# Substitutions in a nanobody modeled against a Mailhella LysR family regulator

The target was a LysR family transcriptional regulator from Mailhella, possibly a single domain of it.

Target sequence: MKIPVKVRYRLWLECENEYVFGNGVAALLLGVEELGSLKKAAESLDMPYRGAWGRIHKAEKALGIALLDRPSDRQKGVTLTEDGRRLLEFFQRVDGQCGDHLARCLEEENPEYFEIDGIGH

Starting nanobody (VHH), numbered sequentially along the chain: QVQLVESGGGSVQAGGSLRLSCAASGTTFGLRVMGWFRQAPGKEREGVAALYSGYGLTYYADSVKGRFTVSLDNAKNTVYLQMNSLKPEDTALYYCAANRRNRKPSKGEVDGFYWGQGTQVTVSA

In silico complex, binder last:
Amino acid sequence: MKIPVKVRYRLWLECENEYVFGNGVAALLLGVEELGSLKKAAESLDMPYRGAWGRIHKAEKALGIALLDRPSDRQKGVTLTEDGRRLLEFFQRVDGQCGDHLARCLEEENPEYFEIDGIGH
Amino acid sequence: QVQLVESGGGSVQAGGSLRLSCAASGTTFGLRVMGWFRQAPGKEREGVAALYSGYGLTYYADSVKGRFTVSLDNAKNTVYLQMNSLKPEDTALYYCAANRRNRKPSKGEVDGFYWGQGTQVTVSA
């Protein structure tokens, strides 16, 4: 009988030895793009709205670029900047490729003590 | 190729519950979004709920928020839709959908989506 395990990995970006971008910020940006607002993204992630802004601001400061555009009309939701969209797309592409490749590698494995029960972040 | 097979539809009185299942098979390891659409007679297909795997993000249409819950069993490649407090307005053909991109299921969108054949849900007053 083999022990069921799930294989996990993480991808993140660093700038000058500082963590700047990972799954947390990516999820918020994806939520803005797909759900229409940062408020809806935060709600979906069970995260306080102020906390979501704090994470975005920290990433923007560390990167030295804006990730979200804040329209002057306060009733309009924020949107991704061009830089924010490009960074999100880059991260999603590389992270997706890593996950796909890990899955492929694990299909070739038959470890003695473990049954591979899944892959995740 | 990905195949999606829905089950769990049926008839129920208003206030009741149903649980839909959608089993995915084929080359499923690259799917990033799995979720549900529905189409009532004479209406366009609309997105109901979706789960963006890997990021923990979920989407719910406003009309089902608080009543419906989407979840995923990765080991079985199966997405579920738990439907509680059902209303006659929820009567529709429910379709499972999946995408290799992080795209919300939206009306009329066909790029990159795989579709099931649908399962009927009927809610009587």
């Amino acid at each position: 009988m083999k022990i069921p395990v799930k294989v996990r990995y993480r991808l993140w970006l660093e700038c000058e030895n500082e963590y700047v971008f990972g799954n947390g910020v990516a999820a918020l940006l994806l939520g803005v793009e797909e759900l229409g607002s940062l408020k809806k993204a935060a709600e979906s992630l069970d995260m306080p709205y102020r906390g979501a802004w704090g994470r975005i601001h920290k990433a923007e400061k560390a990167l030295g670029i804006a990730l979200l555009d804040r329209p002057s009309d306060r009733q309009k939701g924020v949107t991704l900047t061009e830089d924010g969209r490009r960074l999100l797309e880059f991260f999603q592409r590389v992270d997706g490729q890593c996950g796909d490749h890990l899955a492929r590698c694990l299909e070739e494995e038959n470890p003695e003590y473990f049954e591979i029960d899944g892959i995740g972040h | 190729q990905v195949q999606l097979v829905e089950s769990g539809g049926g008839s129920v009185q208003a206030g009741g519950s149903l649980r839909l299942s959608c089993a995915a098979s084929g080359t499923t390891f690259g799917l990033r979004v799995m979720g549900w659409f529905r189409q009532a007679p004479g209406k366009e297909r609309e997105g109901v709920a979706a789960l963006y795997s890997g990021y923990g993000l979920t989407y719910y249409a406003d009309s089902v928020k608080g009543r419906f819950t989407v979840s995923l069993d990765n080991a079985k490649n199966t997405v579920y839709l738990q439907m509680n407090s059902l209303k006659p307005e929820d009567t529709a053909l429910y379709y499972c959908a999946a995408n290799r991109r992080n795209r919300k299921p939206s009306k009329g969108e066909v790029d990159g989506f795989y579709w099931g054949q649908g399962t009927q849900v009927t809610v009587s007053a």

All structures and effects on binding described here were computed, and none was tested experimentally.

## 1. Tyr52→His

The binder's Tyr52, in CDR2, packed against target Glu34. In the Tyr52→His mutant, predicted recognition of the target was poorer. No reliable pose emerged, but the shorter histidine may have covered Glu34 less well.

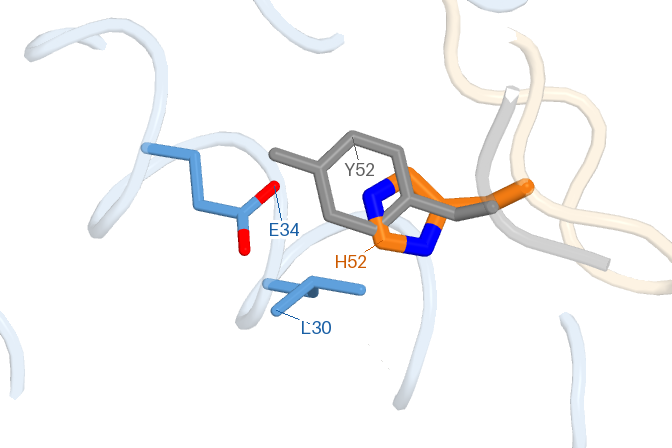
Tyr52→His near target Leu30 and Glu34, with the old side chain gray, the new one orange and target residues blue. Dashes in these pictures mark polar contacts in a single prediction; a bond that most other predictions lack is treated as absent in the text.

## 2. Leu57→Phe

Leu57 of CDR2 lay against a largely nonpolar helical patch formed by target Leu30, Gly31, Leu35 and Leu45. When Leu57→Phe was modeled, it appeared to impair binding severely. The mutant could not be placed with confidence. Phenylalanine is also hydrophobic, so the patch probably selected for size and shape as well.

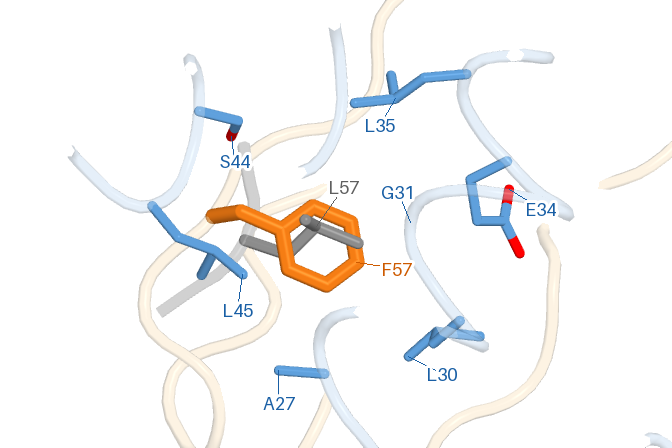
Leu57→Phe beside target Leu30, Gly31, Leu35 and Leu45.

## 3. Leu57→Lys and Arg103→Pro

The binder was altered by Leu57→Lys, at the same patch, and Arg103→Pro, at a CDR3 residue that grazed target Glu34. Its predicted grip was greatly loosened, and its position became uncertain. Either a charge among the target's leucines or a proline constraining CDR3 could have been responsible.

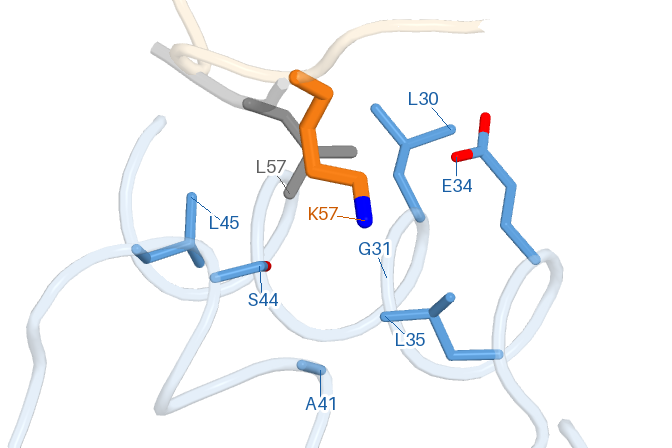
Leu57→Lys near target Leu30, Leu35 and Leu45.

## 4. Tyr52→Asn and Leu57→Ala

Tyr52→Asn and Leu57→Ala shortened the binder side chains resting on target Glu34 and the leucine patch, respectively. Together they made for a far worse predicted binder, with no dependable pose. Lost packing was a plausible cause, although their contributions could not be separated.

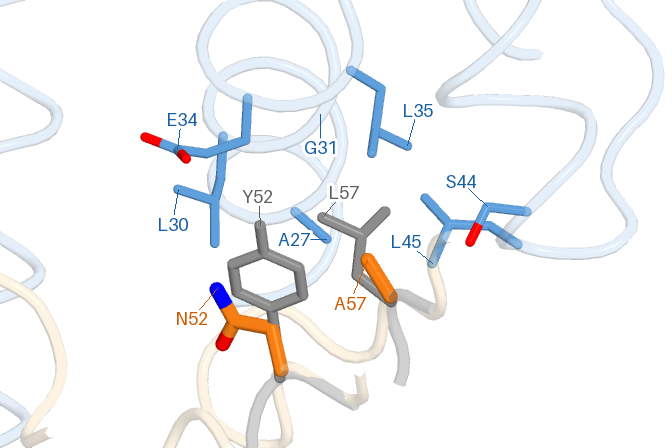
Leu57→Ala and Tyr52→Asn, laid onto the parent's pose near target Leu30, Glu34, Leu35 and Leu45.

## 5. Asn102→Ala

Asn102 of CDR3 packed against target Leu30. Predicted binding after Asn102→Ala was improved, and this mutant became the parent sequence. Alanine kept the Leu30 contact, while binder Lys104 lost its hydrogen bond to the backbone of target Glu34. These contacts did not explain the gain.

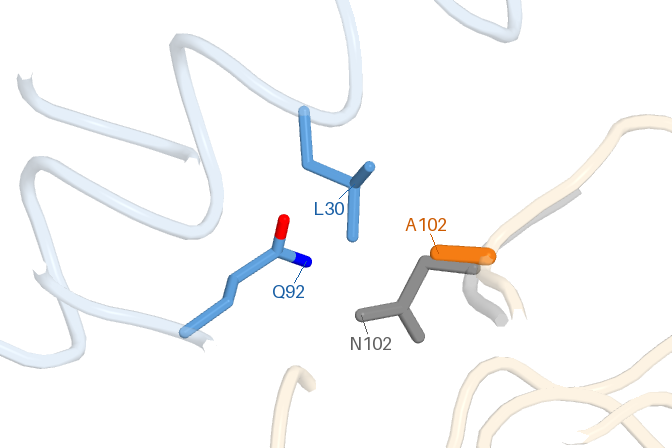
Asn102→Ala beside target Leu30 and Gln92.

## 6. Tyr55→Phe and Gly56→Pro

In CDR2, Tyr55 lay on target Ala26, Ala27 and Leu30, and Gly56 brushed target Ser44 and Leu45. The mutant combining Tyr55→Phe and Gly56→Pro had far lower predicted affinity than the parent sequence. No convincing pose was found. Proline may have distorted a turn that needed glycine, but the missing tyrosine hydroxyl could also have mattered.

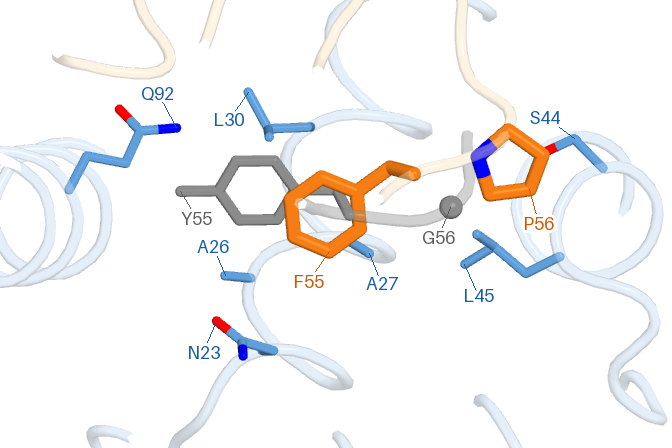
Tyr55→Phe and Gly56→Pro near target Ala26, Ala27, Leu30, Ser44 and Leu45.

## 7. Lys104→Leu

Lys104 of CDR3 hydrogen-bonded to target Glu34 through its own backbone. In the Lys104→Leu mutant, predicted recognition was essentially intact, and the parent sequence was retained. Leucine made the same bond, which presumably did not depend on the side chain.

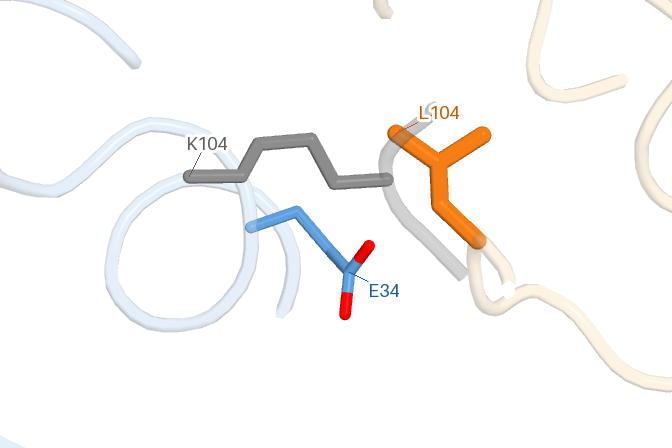
Lys104→Leu beside target Glu34.

## 8. Pro105→Ile

Pro105 of CDR3 had no persistent contact with the target. Modeled next, Pro105→Ile appeared to enhance binding and was carried forward. The backbone of Ile105 hydrogen-bonded to target Glu34, plausibly using the amide hydrogen that proline lacks.

The pose also shifted, so the benefit may not have been purely local. In CDR1, Thr27 gained packing and a hydrogen bond with target Glu107, and Phe29 met target Val7. The binder gave up hydrogen bonds from Thr58 to target Ser44 and from Lys104 to target Glu34, along with the packing of Ala102 on target Leu30.

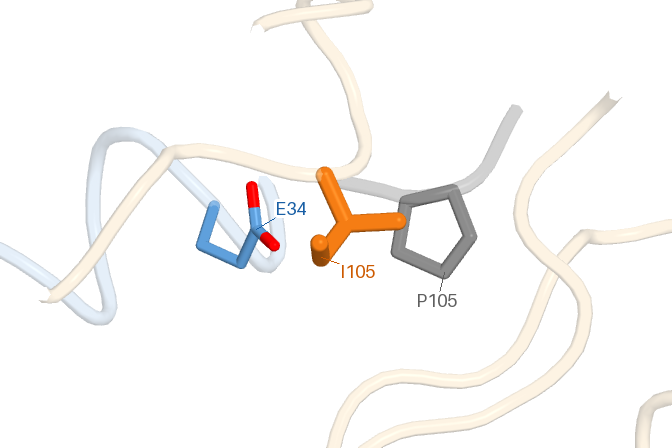
Pro105→Ile beside target Glu34.

## 9. Tyr55→Leu

The binder was altered by Tyr55→Leu, where the ring had rested on target Ala26 and Ala27. Its modeled grip was loosened. Leucine packed on target Asn23 instead, and binder Thr27 and Met34 lost hold of target Glu107 and Ile119, respectively. New CDR3 contacts with target Gln92 and Glu34 apparently did not compensate. A broad ring may have covered the small alanines better.

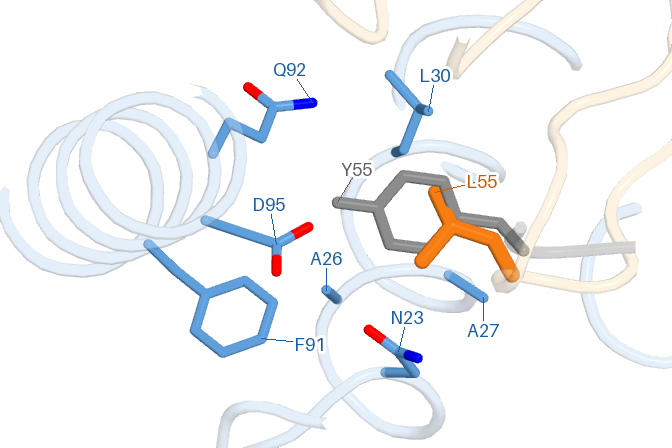
Tyr55→Leu near target Asn23, Ala26 and Ala27.

## 10. Arg100→Lys and Ala102→Asn

In CDR3, Arg100 only grazed target Asp100, as Ala102 did target Leu30 and Gln92. Arg100→Lys with the reversion Ala102→Asn made for a better predicted binder, which became the parent sequence.

Lys100 made no lasting contact, but Asn102 packed on target Leu30 and binder Tyr55 gained a hydrogen bond to target Gln92. Binder Thr27 left target Glu107, and binder Arg32 lost a hydrogen bond to target His121. Neither substitution could be credited alone, though the preference at position 102 may have changed with the shifted pose.

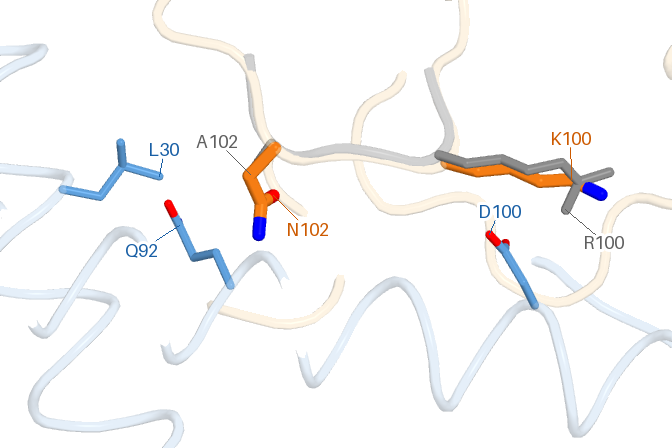
Ala102→Asn and Arg100→Lys near target Leu30, Gln92 and Asp100.

## 11. Tyr55→Leu and Lys104→Leu

Binder Tyr55 now covered target Asn23, Ala26, Ala27 and Leu30 and hydrogen-bonded to Gln92, while binder Lys104 formed a salt bridge with target Glu33. Predicted binding after Tyr55→Leu and Lys104→Leu was about the same, and the parent sequence stayed.

Leu55 kept only target Asn23 and Ala27, whereas Leu104 spread over target Leu30, Glu33 and Glu34. Binder Asn102 and Ser106 gained hydrogen bonds to target Gln92 and Glu34, respectively. Gains in CDR3 may have offset the loss of the ring.

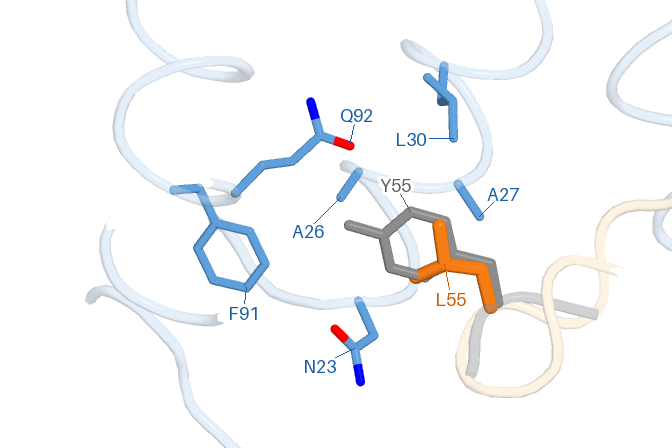
Tyr55→Leu near target Asn23, Ala26, Ala27, Leu30 and Gln92.

## 12. Arg32→Leu and Gly56→Glu

Arg32 of CDR1 formed a salt bridge with target Asp95 and hydrogen-bonded to that residue's backbone and to target Tyr9. Binder Gly56 lightly touched target Ser44 and Leu45. The mutant carrying Arg32→Leu and Gly56→Glu had much lower predicted affinity.

Leu32 merely brushed target His121, Glu56 added no contact, and binder Phe29 slipped from target Leu102 and Leu106 onto Ile119. Removal of the arginine's polar network was a likely cause, although replacing glycine may also have strained CDR2.

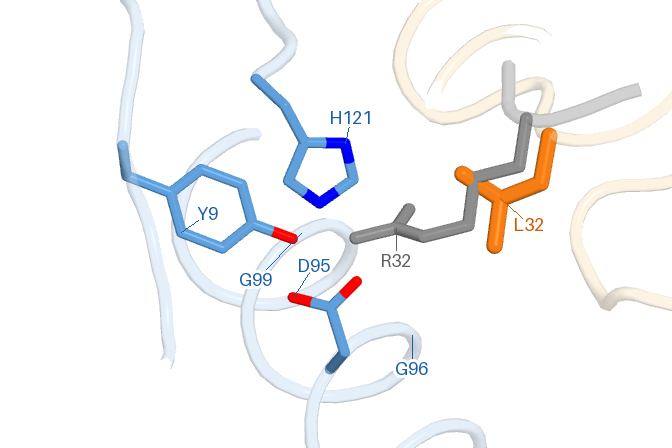
Arg32→Leu near target Tyr9, Asp95 and His121.

## 13. Tyr55→His and Lys104→Arg

Binder Tyr55 spanned target Asn23, Ala26, Ala27, Leu30 and Gln92, and binder Lys104 paired with target Glu33. In the mutant with Tyr55→His and Lys104→Arg, predicted recognition was poorer. Arginine preserved the salt bridge and binder Gly30 gained a backbone hydrogen bond with target Gly120, but histidine packed only on target Ala27. This suggested, without proving, that the smaller ring was the liability.

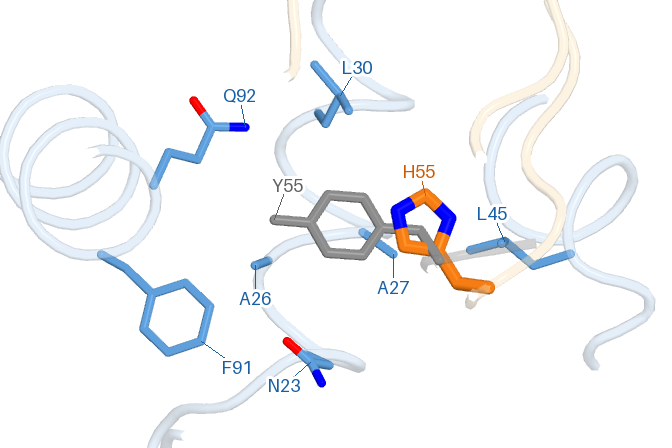
Tyr55→His near target Asn23, Ala26, Ala27, Leu30 and Gln92.

## 14. Tyr52→Arg

By this stage, binder Tyr52 packed on target Leu30 and Glu34 and hydrogen-bonded to the latter. In the model, Tyr52→Arg appeared to impair binding sharply. Arginine retained Leu30 and formed a salt bridge with Glu34, but no longer packed on it, and binder Tyr55 lost its bond to target Gln92. As with histidine at this position, the shape of tyrosine seemed hard to replace, even by a complementary charge.

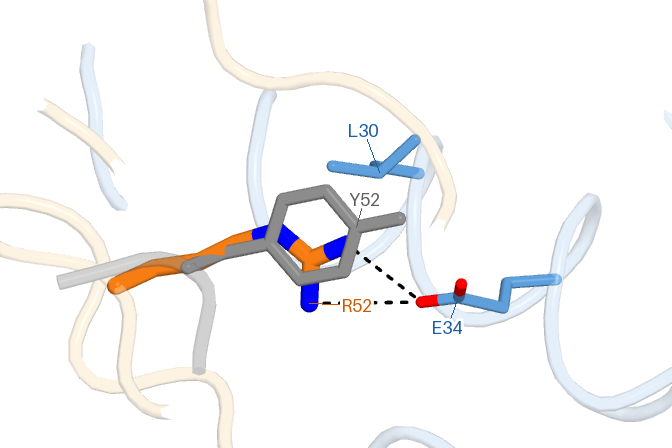
Tyr52→Arg beside target Leu30 and Glu34.

## 15. Lys100→Arg and Lys104→Leu

The binder was altered by the reversion Lys100→Arg, at a residue without stable contacts, and by Lys104→Leu, at the salt bridge to target Glu33. Its predicted grip was tightened, and both substitutions were kept.

Arg100 grazed target Asp100 and Ala103, and Leu104 packed along target Glu33 and Glu34. Binder Thr27 regained target Glu107 and binder Phe29 reached target Tyr9, although binder Tyr55 lost its bond to target Gln92. Better seating of CDR1 may have contributed, but neither substitution was tested alone in this parent sequence.

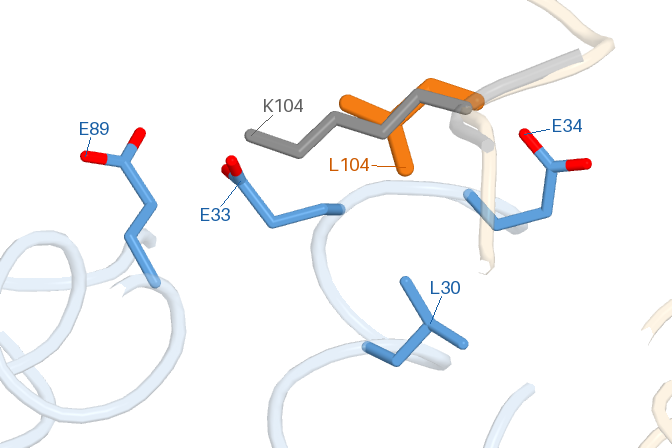
Lys104→Leu near target Leu30, Glu33 and Glu34.

## What the predictions favored

Mutant 15 was the best overall, with a confidently modeled interface and far better predicted binding than the starting nanobody. It differed from that sequence only by Lys104→Leu and Pro105→Ile.

Final sequence: QVQLVESGGGSVQAGGSLRLSCAASGTTFGLRVMGWFRQAPGKEREGVAALYSGYGLTYYADSVKGRFTVSLDNAKNTVYLQMNSLKPEDTALYYCAANRRNRLISKGEVDGFYWGQGTQVTVSA

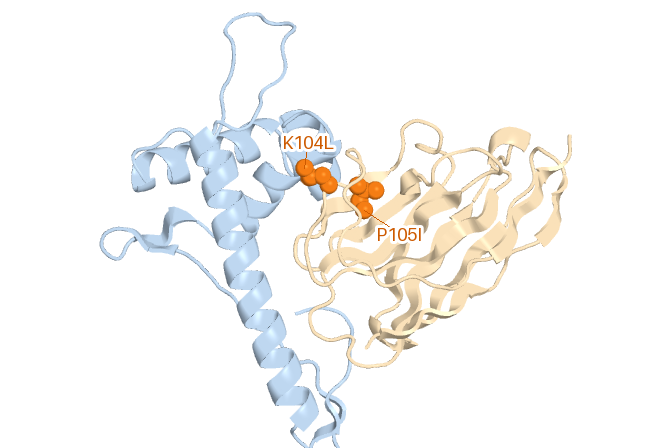
The final complex, with the target pale blue, the binder pale orange and the side chains that differ from the start shown as orange spheres.

The predictions favored a binder that covered the target's Leu30, Gly31, Leu35 and Leu45 patch with leucine at position 57, flanked by tyrosines at 52 and 55. Target Glu34 was best met by the ring and hydroxyl of binder Tyr52 and by CDR3 backbone hydrogen bonds at 105 and 106, with isoleucine preferred to proline at 105. Leucine served at binder position 104, so a salt bridge to target Glu33 appeared dispensable.

In CDR1, the favored design set aromatic Phe29 against target Val7, Tyr9, Leu102 and Leu106, and positively charged Arg32 against target Asp95. Phe29 was never varied, and Arg32 was changed only in combination.

The models disfavored phenylalanine at binder position 57, histidine or arginine at 52, and leucine alone at 55. Replacing Gly56, or placing lysine or alanine at 57, also accompanied large predicted losses, though only in paired substitutions.